The target is a DUF3077 domain-containing protein from Pseudomonas.

Target sequence: MPDSCPNYLAKMLPSLNPAEAAELVPSVGALKALGLEDNSQFTAALYLMEMLKATTEAELDMHMNQGKGFAEGLSCAKQISSSMCVSLCDLFDEAAQRGRLRIAA

Starting nanobody, numbered sequentially along the chain: EVQLLESGGGLVQPGGSLRLSCAASGRSLSNSIMAWFRQAPGKERELVSEISFLGSTRYADSVKGRFTISRDNSKNTLYLQMNSLKPEDTAVYYCNALLGEDGDAVDYWGQGTLVTVSS

Computed backbone of the complex, before any changes:
């Protein structure tokens, strides 16, 4: 199993059910592959959790934009490169896409 | 180092109310997920409720509508308001905080506070 397996998620996100874990696994896998500094990675994961819990598209978009704002703040502070910032923002866009499918269902 | 101290447990009659508190020290928990768990004798510890760093909440079906989780980041404190208590709610209640440390997520736990619901 990849490093983003359910055991890692359960430690970070104790309330996940199997469907929520399945939605989150691709995003956590992509997040860990970026190699962010530990606090930045955990904070990004917190925003992914908020998106997962969103029940409306408005909530989902709000949390997606909070995550993107966090990524741009790291870039502005020179903690990550411009290309890393784009990758992290794309990660939030893809997580939002999964969330929209869930909310529309 | 984070320390979590629960309080507010006790003996209460069915239908009664209790308010649990969990005071955190050592580190601000504003960037954490906090939760209440409970463990009845002979049973596995189960999640009761959790609250995110942004205030969104989740509840176990068995307590939904009766329990309310909240947090006050200025006091570094987590709360659980328990209303309409039932004998089935009898358990040791534990405060939990999840934080990022050493490239991972690390749990901190309190020692627990006993809630007994009995006539």
């Amino acid at each position: 199993m990849p490093d983003s397996c359910p055991n890692y998620l359960a430690k970070m996100l104790p309330s996940l059910n199997p469907a929520e874990a399945a939605e989150l696994v691709p995003s956590v896998g992509a997040l860990k592959a970026l190699g962010l500094e530990d606090n930045s990675q955990f904070t990004a994961a917190l925003y992914l959790m908020e998106m997962l819990k969103a029940t409306t598209e408005a909530e989902l978009d709000m949390h997606m934009n909070q995550g993107k704002g966090f990524a741009e703040g790291l870039s502005c502070a020179k903690q990550i490169s411009s290309s890393m910032c784009v990758s992290l923002c794309d990660l939030f866009d893809e997580a939002a896409q999964r969330g929209r499918l869930r909310i529309a269902a | 180092e984070v320390q979590l101290l629960e309080s507010g447990g006790g003996l209460v009659q069915p239908g009664g109310s209790l308010r649990l508190s969990c005071a955190a020290s050592g580190r601000s928990l504003s960037n954490s997920i906090m939760a209440w768990f409970r463990q009845a004798p002979g049973k596995e510890r189960e999640l009761v409720s959790e609250i995110s760093f942004l205030g969104s909440t989740r509840y176990a079906d068995s307590v939904k509508g009766r329990f309310t989780i909240s947090r006050d980041n200025s006091k570094n404190t987590l709360y659980l308001q328990m209303n309409s208590l039932k004998p089935e709610d009898t358990a040791v209640y534990y405060c939990n905080a999840l934080l990022g440390e050493d490239g991972d997520a690390v749990d901190y736990w309190g020692q627990g506070t006993l809630v007994t619901v009995s006539s």

Every structure and binding effect described here is predicted by computation, not measured.

## Trial 1: Position 102

The binder's Asp102, in CDR3, only grazes the target's Asp38. What does removing its charge with D102N do?

Result: The substitution is predicted to be harmless but no improvement, so the starting design remains the running best. Asn102 hydrogen-bonds to Asp38 through its backbone, which apparently adds little.

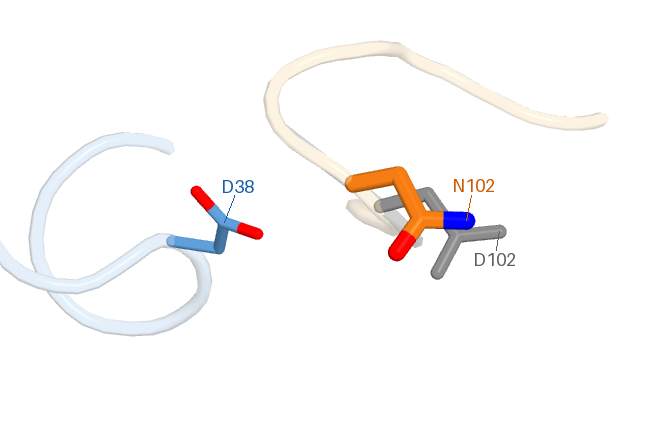
D102N beside the target's Asp38, with the old side chain gray, the new one orange and target residues blue. Dashes in these pictures mark polar contacts in a single prediction; the text goes by what most predictions agree on, which may be fewer bonds.

## Trial 2: Position 105

Ala105, in the binder's CDR3, rests against the target's Lys11 and Met12. How does the larger side chain of A105L fare?

Result: It is predicted to destabilize the complex and is dropped. The variant cannot be placed reliably on the target, perhaps because leucine needs more room than alanine leaves.

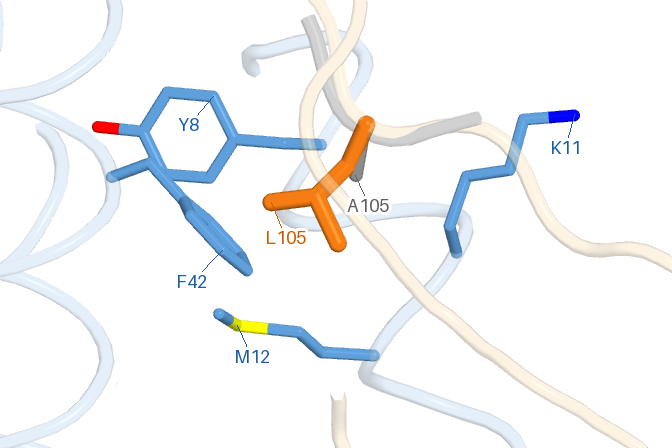
A105L near the target's Tyr8, Lys11, Met12 and Phe42.

## Trial 3: Position 31

In CDR1, the binder's Asn31 hydrogen-bonds to the target's Thr43. What happens with another polar residue, as in N31T?

Result: The variant is predicted to bind worse, and Asn31 stays. Its position on the target is uncertain, but the shorter, branched threonine may not reach Thr43 as the amide does.

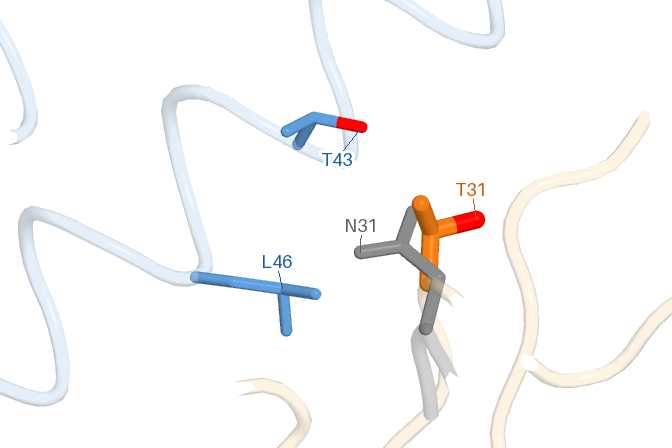
N31T with the target's Thr43 and Leu46.

## Trial 4: Position 100

The binder's Gly100, in CDR3, lightly brushes the target's Asn39 and Phe42. What comes of adding an aromatic ring with G100F?

Result: This is expected to hurt and is not kept. No dependable bound structure emerges. The loop may need glycine's flexibility or small size.

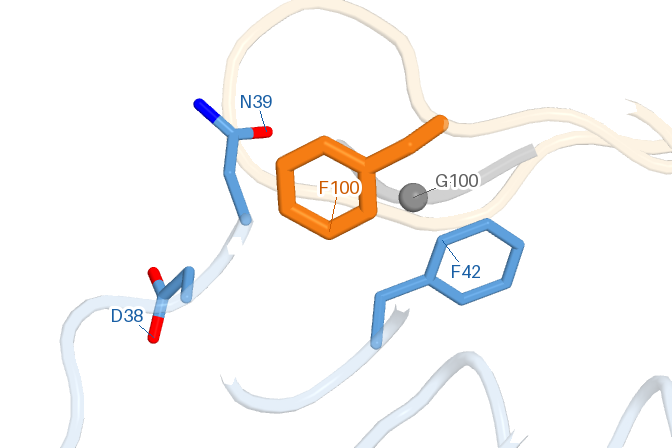
G100F near the target's Asp38, Asn39 and Phe42.

## Trial 5: Position 50

The binder's Glu50, in CDR2, touches and hydrogen-bonds to the target's Ser15 and forms a salt bridge with its Lys53. What does the charge reversal E50K do?

Result: It is predicted to be harmful and is discarded. The binding geometry becomes uncertain, plausibly because the salt bridge is gone and one lysine would face another.

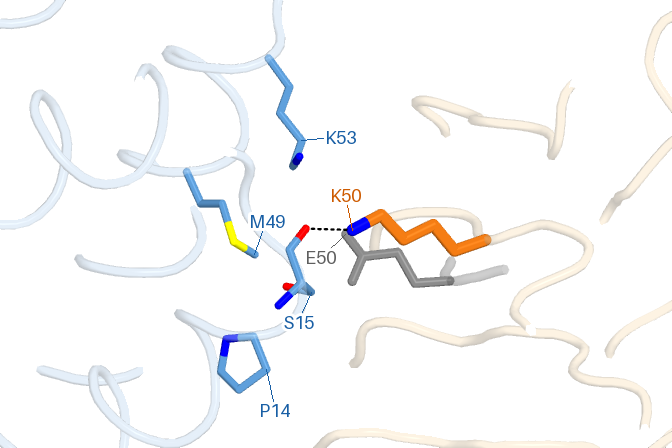
E50K with the target's Pro14, Ser15, Met49 and Lys53.

## Trial 6: Positions 50 and 53

Near that same Glu50, the binder's Phe53 lies against the target's Leu46, Tyr47 and Glu50. How do E50W and F53I fare together?

Result: The pair is predicted to bind worse, leaving the running best unchanged. No clear arrangement is found. Tryptophan cannot form the salt bridge and isoleucine lacks a broad ring, so either could be responsible.

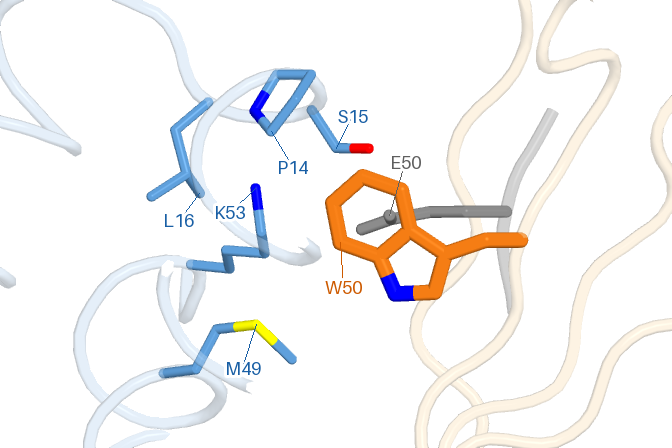
E50W near the target's Ser15, Met49 and Lys53.

## Trial 7: Position 105

The binder's Ala105 meets the target's Lys11 and Met12 with just a methyl group. What if A105G removes it?

Result: The substitution is expected to hurt, so alanine remains. The modelled complex is unreliable. Together with the leucine variant, this suggests that alanine fits the space and steadies the loop without crowding it.

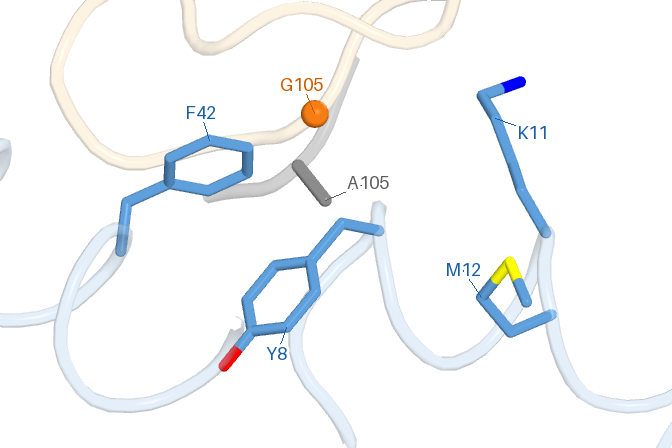
A105G near the target's Tyr8, Lys11, Met12 and Phe42.

## Trial 8: Position 107

Asp107, late in the binder's CDR3, makes only marginal contact with the target's Lys11. What does the small, neutral side chain of D107S do?

Result: It is predicted to stabilize the complex, and this variant becomes the running best. Ser107 is just as loosely in touch with Lys11, so the contacts do not explain the gain.

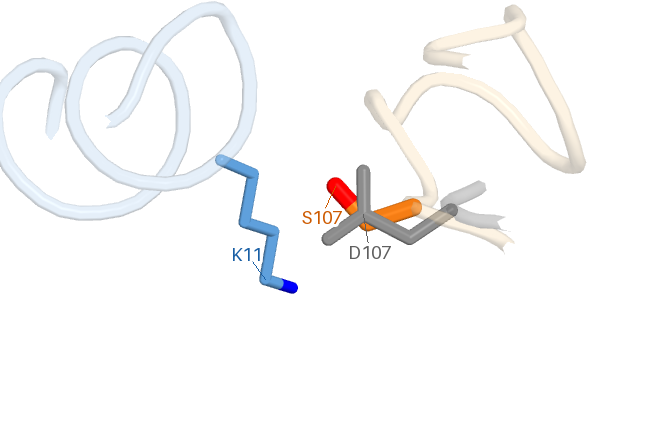
D107S beside the target's Lys11.

## Trial 9: Position 54

The binder's Leu54, in CDR2, nestles against the target's Tyr47 and Glu50. How does L54N, similar in size but polar, compare?

Result: The variant is predicted to bind much worse and is set aside. It has no well-defined placement. Leucine probably supplies nonpolar contact with the tyrosine ring that an amide cannot replace.

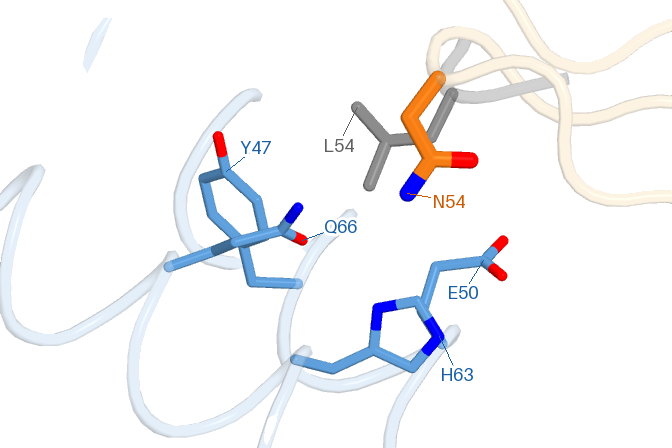
L54N with the target's Tyr47, Glu50, His63 and Gln66.

## Trial 10: Position 104

In CDR3, the binder's Asp104 forms a salt bridge with the target's Lys11. What follows when D104E lengthens the side chain?

Result: The change is predicted to be helpful and joins the running best. Glu104 pairs with the target's Lys32 instead, despite approaching its like-charged Asp3. The binder's Leu98 trades the target's Met12 for Met49, and the binder's Trp109 gains contact with the target's Pro14. The longer reach may let the whole loop settle better.

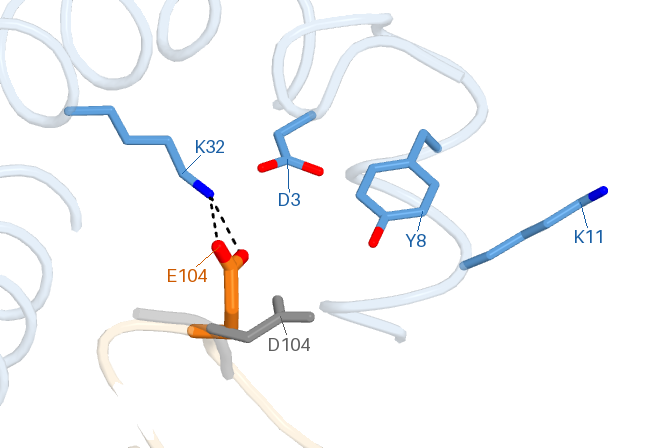
D104E among the target's Asp3, Tyr8, Lys11 and Lys32.

## Trial 11: Positions 56 and 104

The binder's Ser56, in CDR2, hydrogen-bonds to the target's Glu50 and, through backbone, to its Lys53. The binder's Glu104 pairs with the target's Lys32. What do the aromatic substitutions S56Y and E104W bring?

Result: Together they are predicted to destabilize the complex, and neither is kept. Tyr56 meets the target's Met62 and His63, Trp104 meets its Val28 and Gln41, and the binder's Arg58 gains a salt bridge to the target's Glu50. These apparently fail to repay the lost polar bonds, including Arg58's to the target's Ser15, and the contacts that the binder's Leu54 gives up.

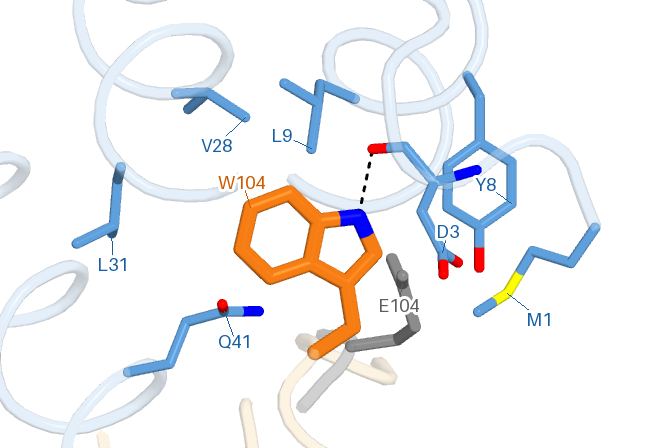
E104W near the target's Asp3, Val28 and Gln41.

## Trial 12: Positions 53 and 56

The binder's Phe53 covers the target's Leu46 and Tyr47, while its Ser56 bonds to the target's Glu50 and Lys53. What is the effect of F53G with S56N?

Result: The combination is expected to hurt badly and is dropped. No trustworthy binding mode appears. Removing the ring would uncover a hydrophobic patch, though the asparagine may also contribute.

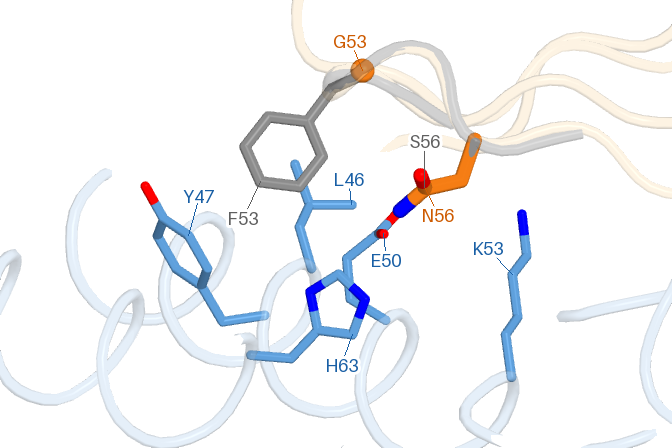
F53G and S56N laid onto the earlier design's pose, near the target's Leu46, Tyr47, Glu50 and Lys53.

## Trial 13: Positions 31 and 107

The binder's Asn31 bonds to the target's Thr43. Its Ser107 now hydrogen-bonds to the backbone of the target's Met12 and touches Pro14. How do N31L and S107D fare?

Result: This variant is predicted to bind far worse, so the running best stands. Its placement is unresolved. Leucine's side chain cannot hydrogen-bond, and aspartate cannot donate a bond as serine does, but their effects are not separated here.

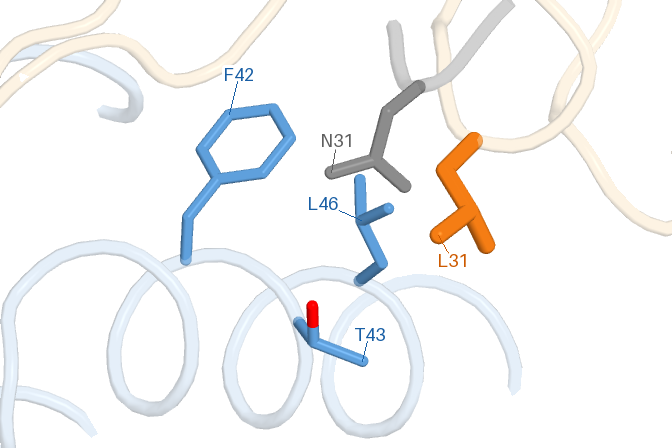
N31L with the target's Phe42, Thr43 and Leu46.

## Trial 14: Position 99

Leu99, in the binder's CDR3, only skims the target's Phe42. What does shortening it with L99V do?

Result: It is predicted to be very harmful and is not adopted. Val99 still skims Phe42, but the binder's Phe37 loses the target's Ser15, and the binder's Leu98 loses the target's Met49. Leu99 may therefore shape the loop and position other residues.

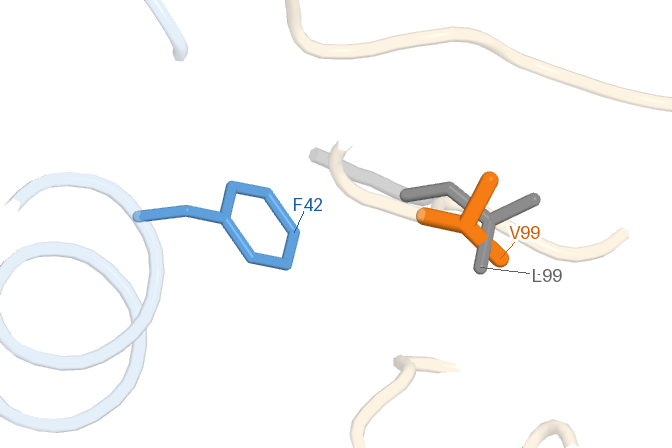
L99V beside the target's Phe42.

## Trial 15: Positions 33 and 56

The binder's Ile33, in CDR1, sits against the target's Leu46 and Met49, and its Ser56 bonds to the target's Glu50 and Lys53. What happens with I33D and S56T?

Result: The pair is predicted to stabilize the complex greatly, and both enter the running best. Asp33 only grazes the target's Leu46, Met49 and Lys53, while Thr56 keeps just the bond to the target's Glu50. The binder's Ala105 gains contact with the target's Phe42, and its Glu104 moves clear of the target's Asp3. Attraction between Asp33 and Lys53 could help, as could the more rigid threonine, but neither substitution can be credited alone.

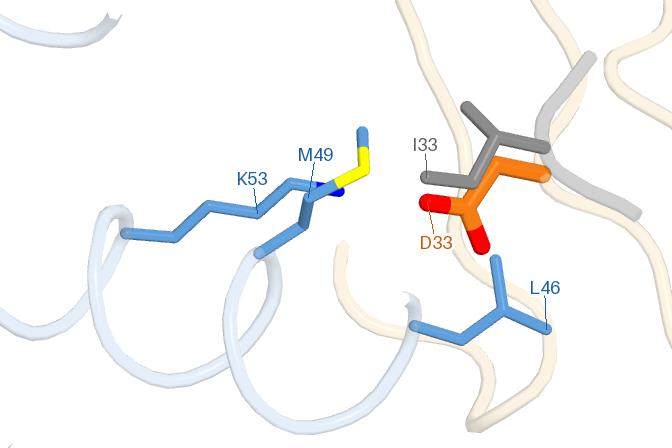
I33D near the target's Leu46, Met49 and Lys53.

## Trial 16: Positions 99 and 103

In CDR3, the binder's Leu99 brushes the target's Phe42, and its Gly103 makes a backbone hydrogen bond to the target's Gln41. What do L99Y and G103T do together?

Result: They are expected to hurt considerably and are left behind. Tyr99 gets no firmer hold on Phe42, and Thr103 loses the hydrogen bond, merely grazing the target's Lys32, Asp38 and Gln41. Either substitution might distort the loop.

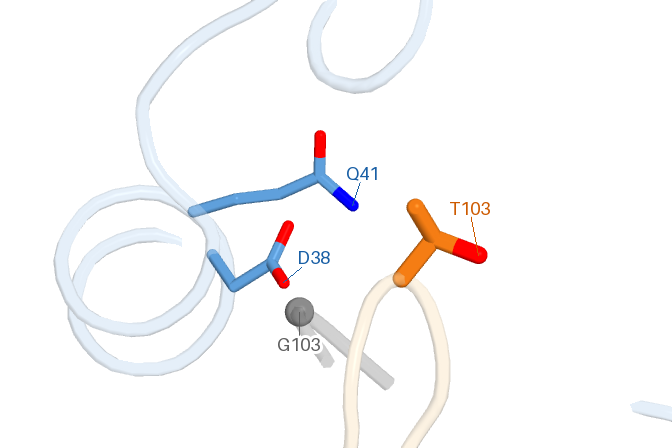
G103T with the target's Asp38 and Gln41.

## Trial 17: Positions 50 and 52

In CDR2, the binder's Glu50 engages the target's Ser15 and Lys53, while the binder's Ser52 hydrogen-bonds to the target's Glu50. How does E50W combined with S52E fare?

Result: Much worse binding is predicted, and both are rejected. The variant finds no convincing position. It would lose the salt bridge and set an acid against the target's Glu50, and either could be costly.

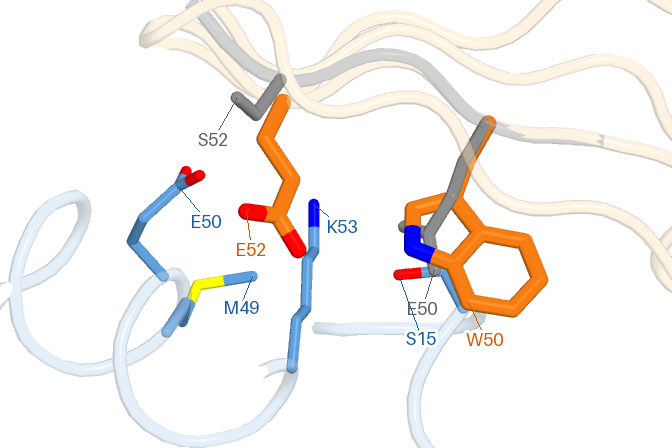
E50W and S52E laid onto the earlier design's pose, near the target's Ser15, Met49, Glu50 and Lys53.

## Trial 18: Position 100

The binder's Gly100 has only faint contact with the target's Phe42. What does the long, positive side chain of G100R do?

Result: It is predicted to destabilize the complex severely, so glycine stays. Arg100 lies along the target's Asp38, Asn39 and Phe42 and hydrogen-bonds to Asn39, but the binder's Ala105 loses its contact with Phe42. As with phenylalanine here, a large side chain may disturb the loop more than it helps.

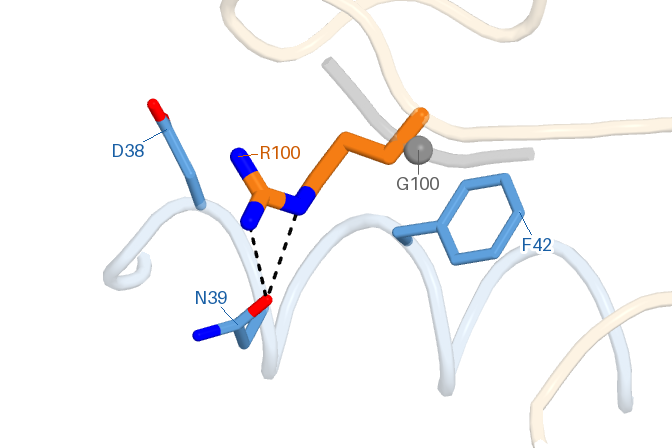
G100R with the target's Asp38, Asn39 and Phe42.

## Trial 19: Position 107

The binder's Ser107 rests on the target's Pro14. What does S107D do on its own?

Result: It is predicted to be harmful, and serine is retained. Asp107 still touches Pro14, and the binder's Leu98 gains contact with the target's Phe42, so the contacts offer no clear explanation. A charge may be poorly accommodated beside the nonpolar proline, which would agree with trial 8.

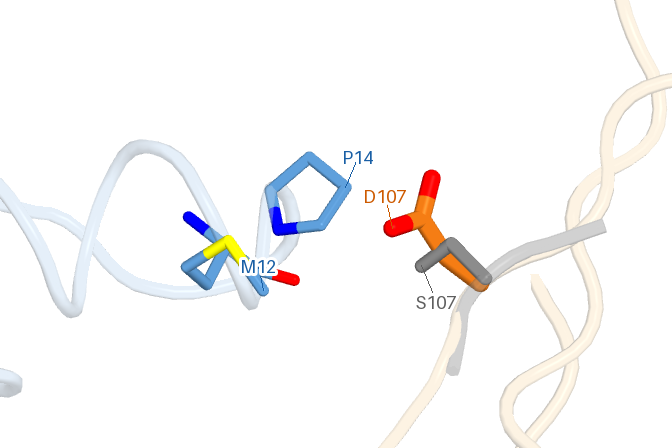
S107D near the target's Met12 and Pro14.

## What the target wants

The best design overall comes from trial 15. It carries I33D, S56T, D104E and D107S and is predicted to bind far better than the starting nanobody.

Final sequence: EVQLLESGGGLVQPGGSLRLSCAASGRSLSNSDMAWFRQAPGKERELVSEISFLGTTRYADSVKGRFTISRDNSKNTLYLQMNSLKPEDTAVYYCNALLGEDGEAVSYWGQGTLVTVSS

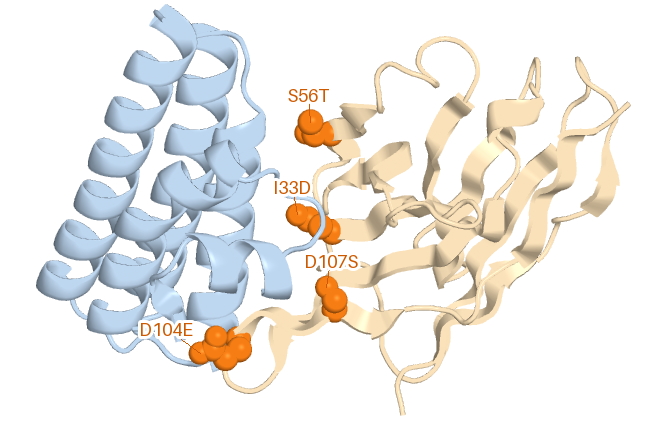
The final complex, with the target pale blue, the binder pale orange and side chains that differ from the start as orange spheres.

In CDR2, the predictions favor an acidic binder Glu50 facing the target's Lys53 and Ser15, with the binder's Arg58 pairing with the target's Glu20. They favor small hydroxyl side chains at binder positions 52 and 56 for the target's Glu50, and hydrophobic ones at 53 and 54 over its Leu46 and Tyr47. In CDR1, they favor Asn31 for the target's Thr43, and Asp33, though only as tested together with Thr56.

In CDR3, the predictions favor a glutamate at 104 reaching the target's Lys32, an alanine at 105 against its Phe42 and a neutral serine at 107 on its Pro14. The binder's Leu98 meets the target's Leu13 and Met49, while framework residues Phe37, Leu47 and Trp109 cover the target's Pro14 and Ser15.

The predictions argue against removing the acid at binder position 50, making 54 polar or returning aspartate to 107. They also favor leaving Leu99, Gly100 and probably Gly103 alone, since even residues with little direct contact appear to hold CDR3 in a shape that suits this target.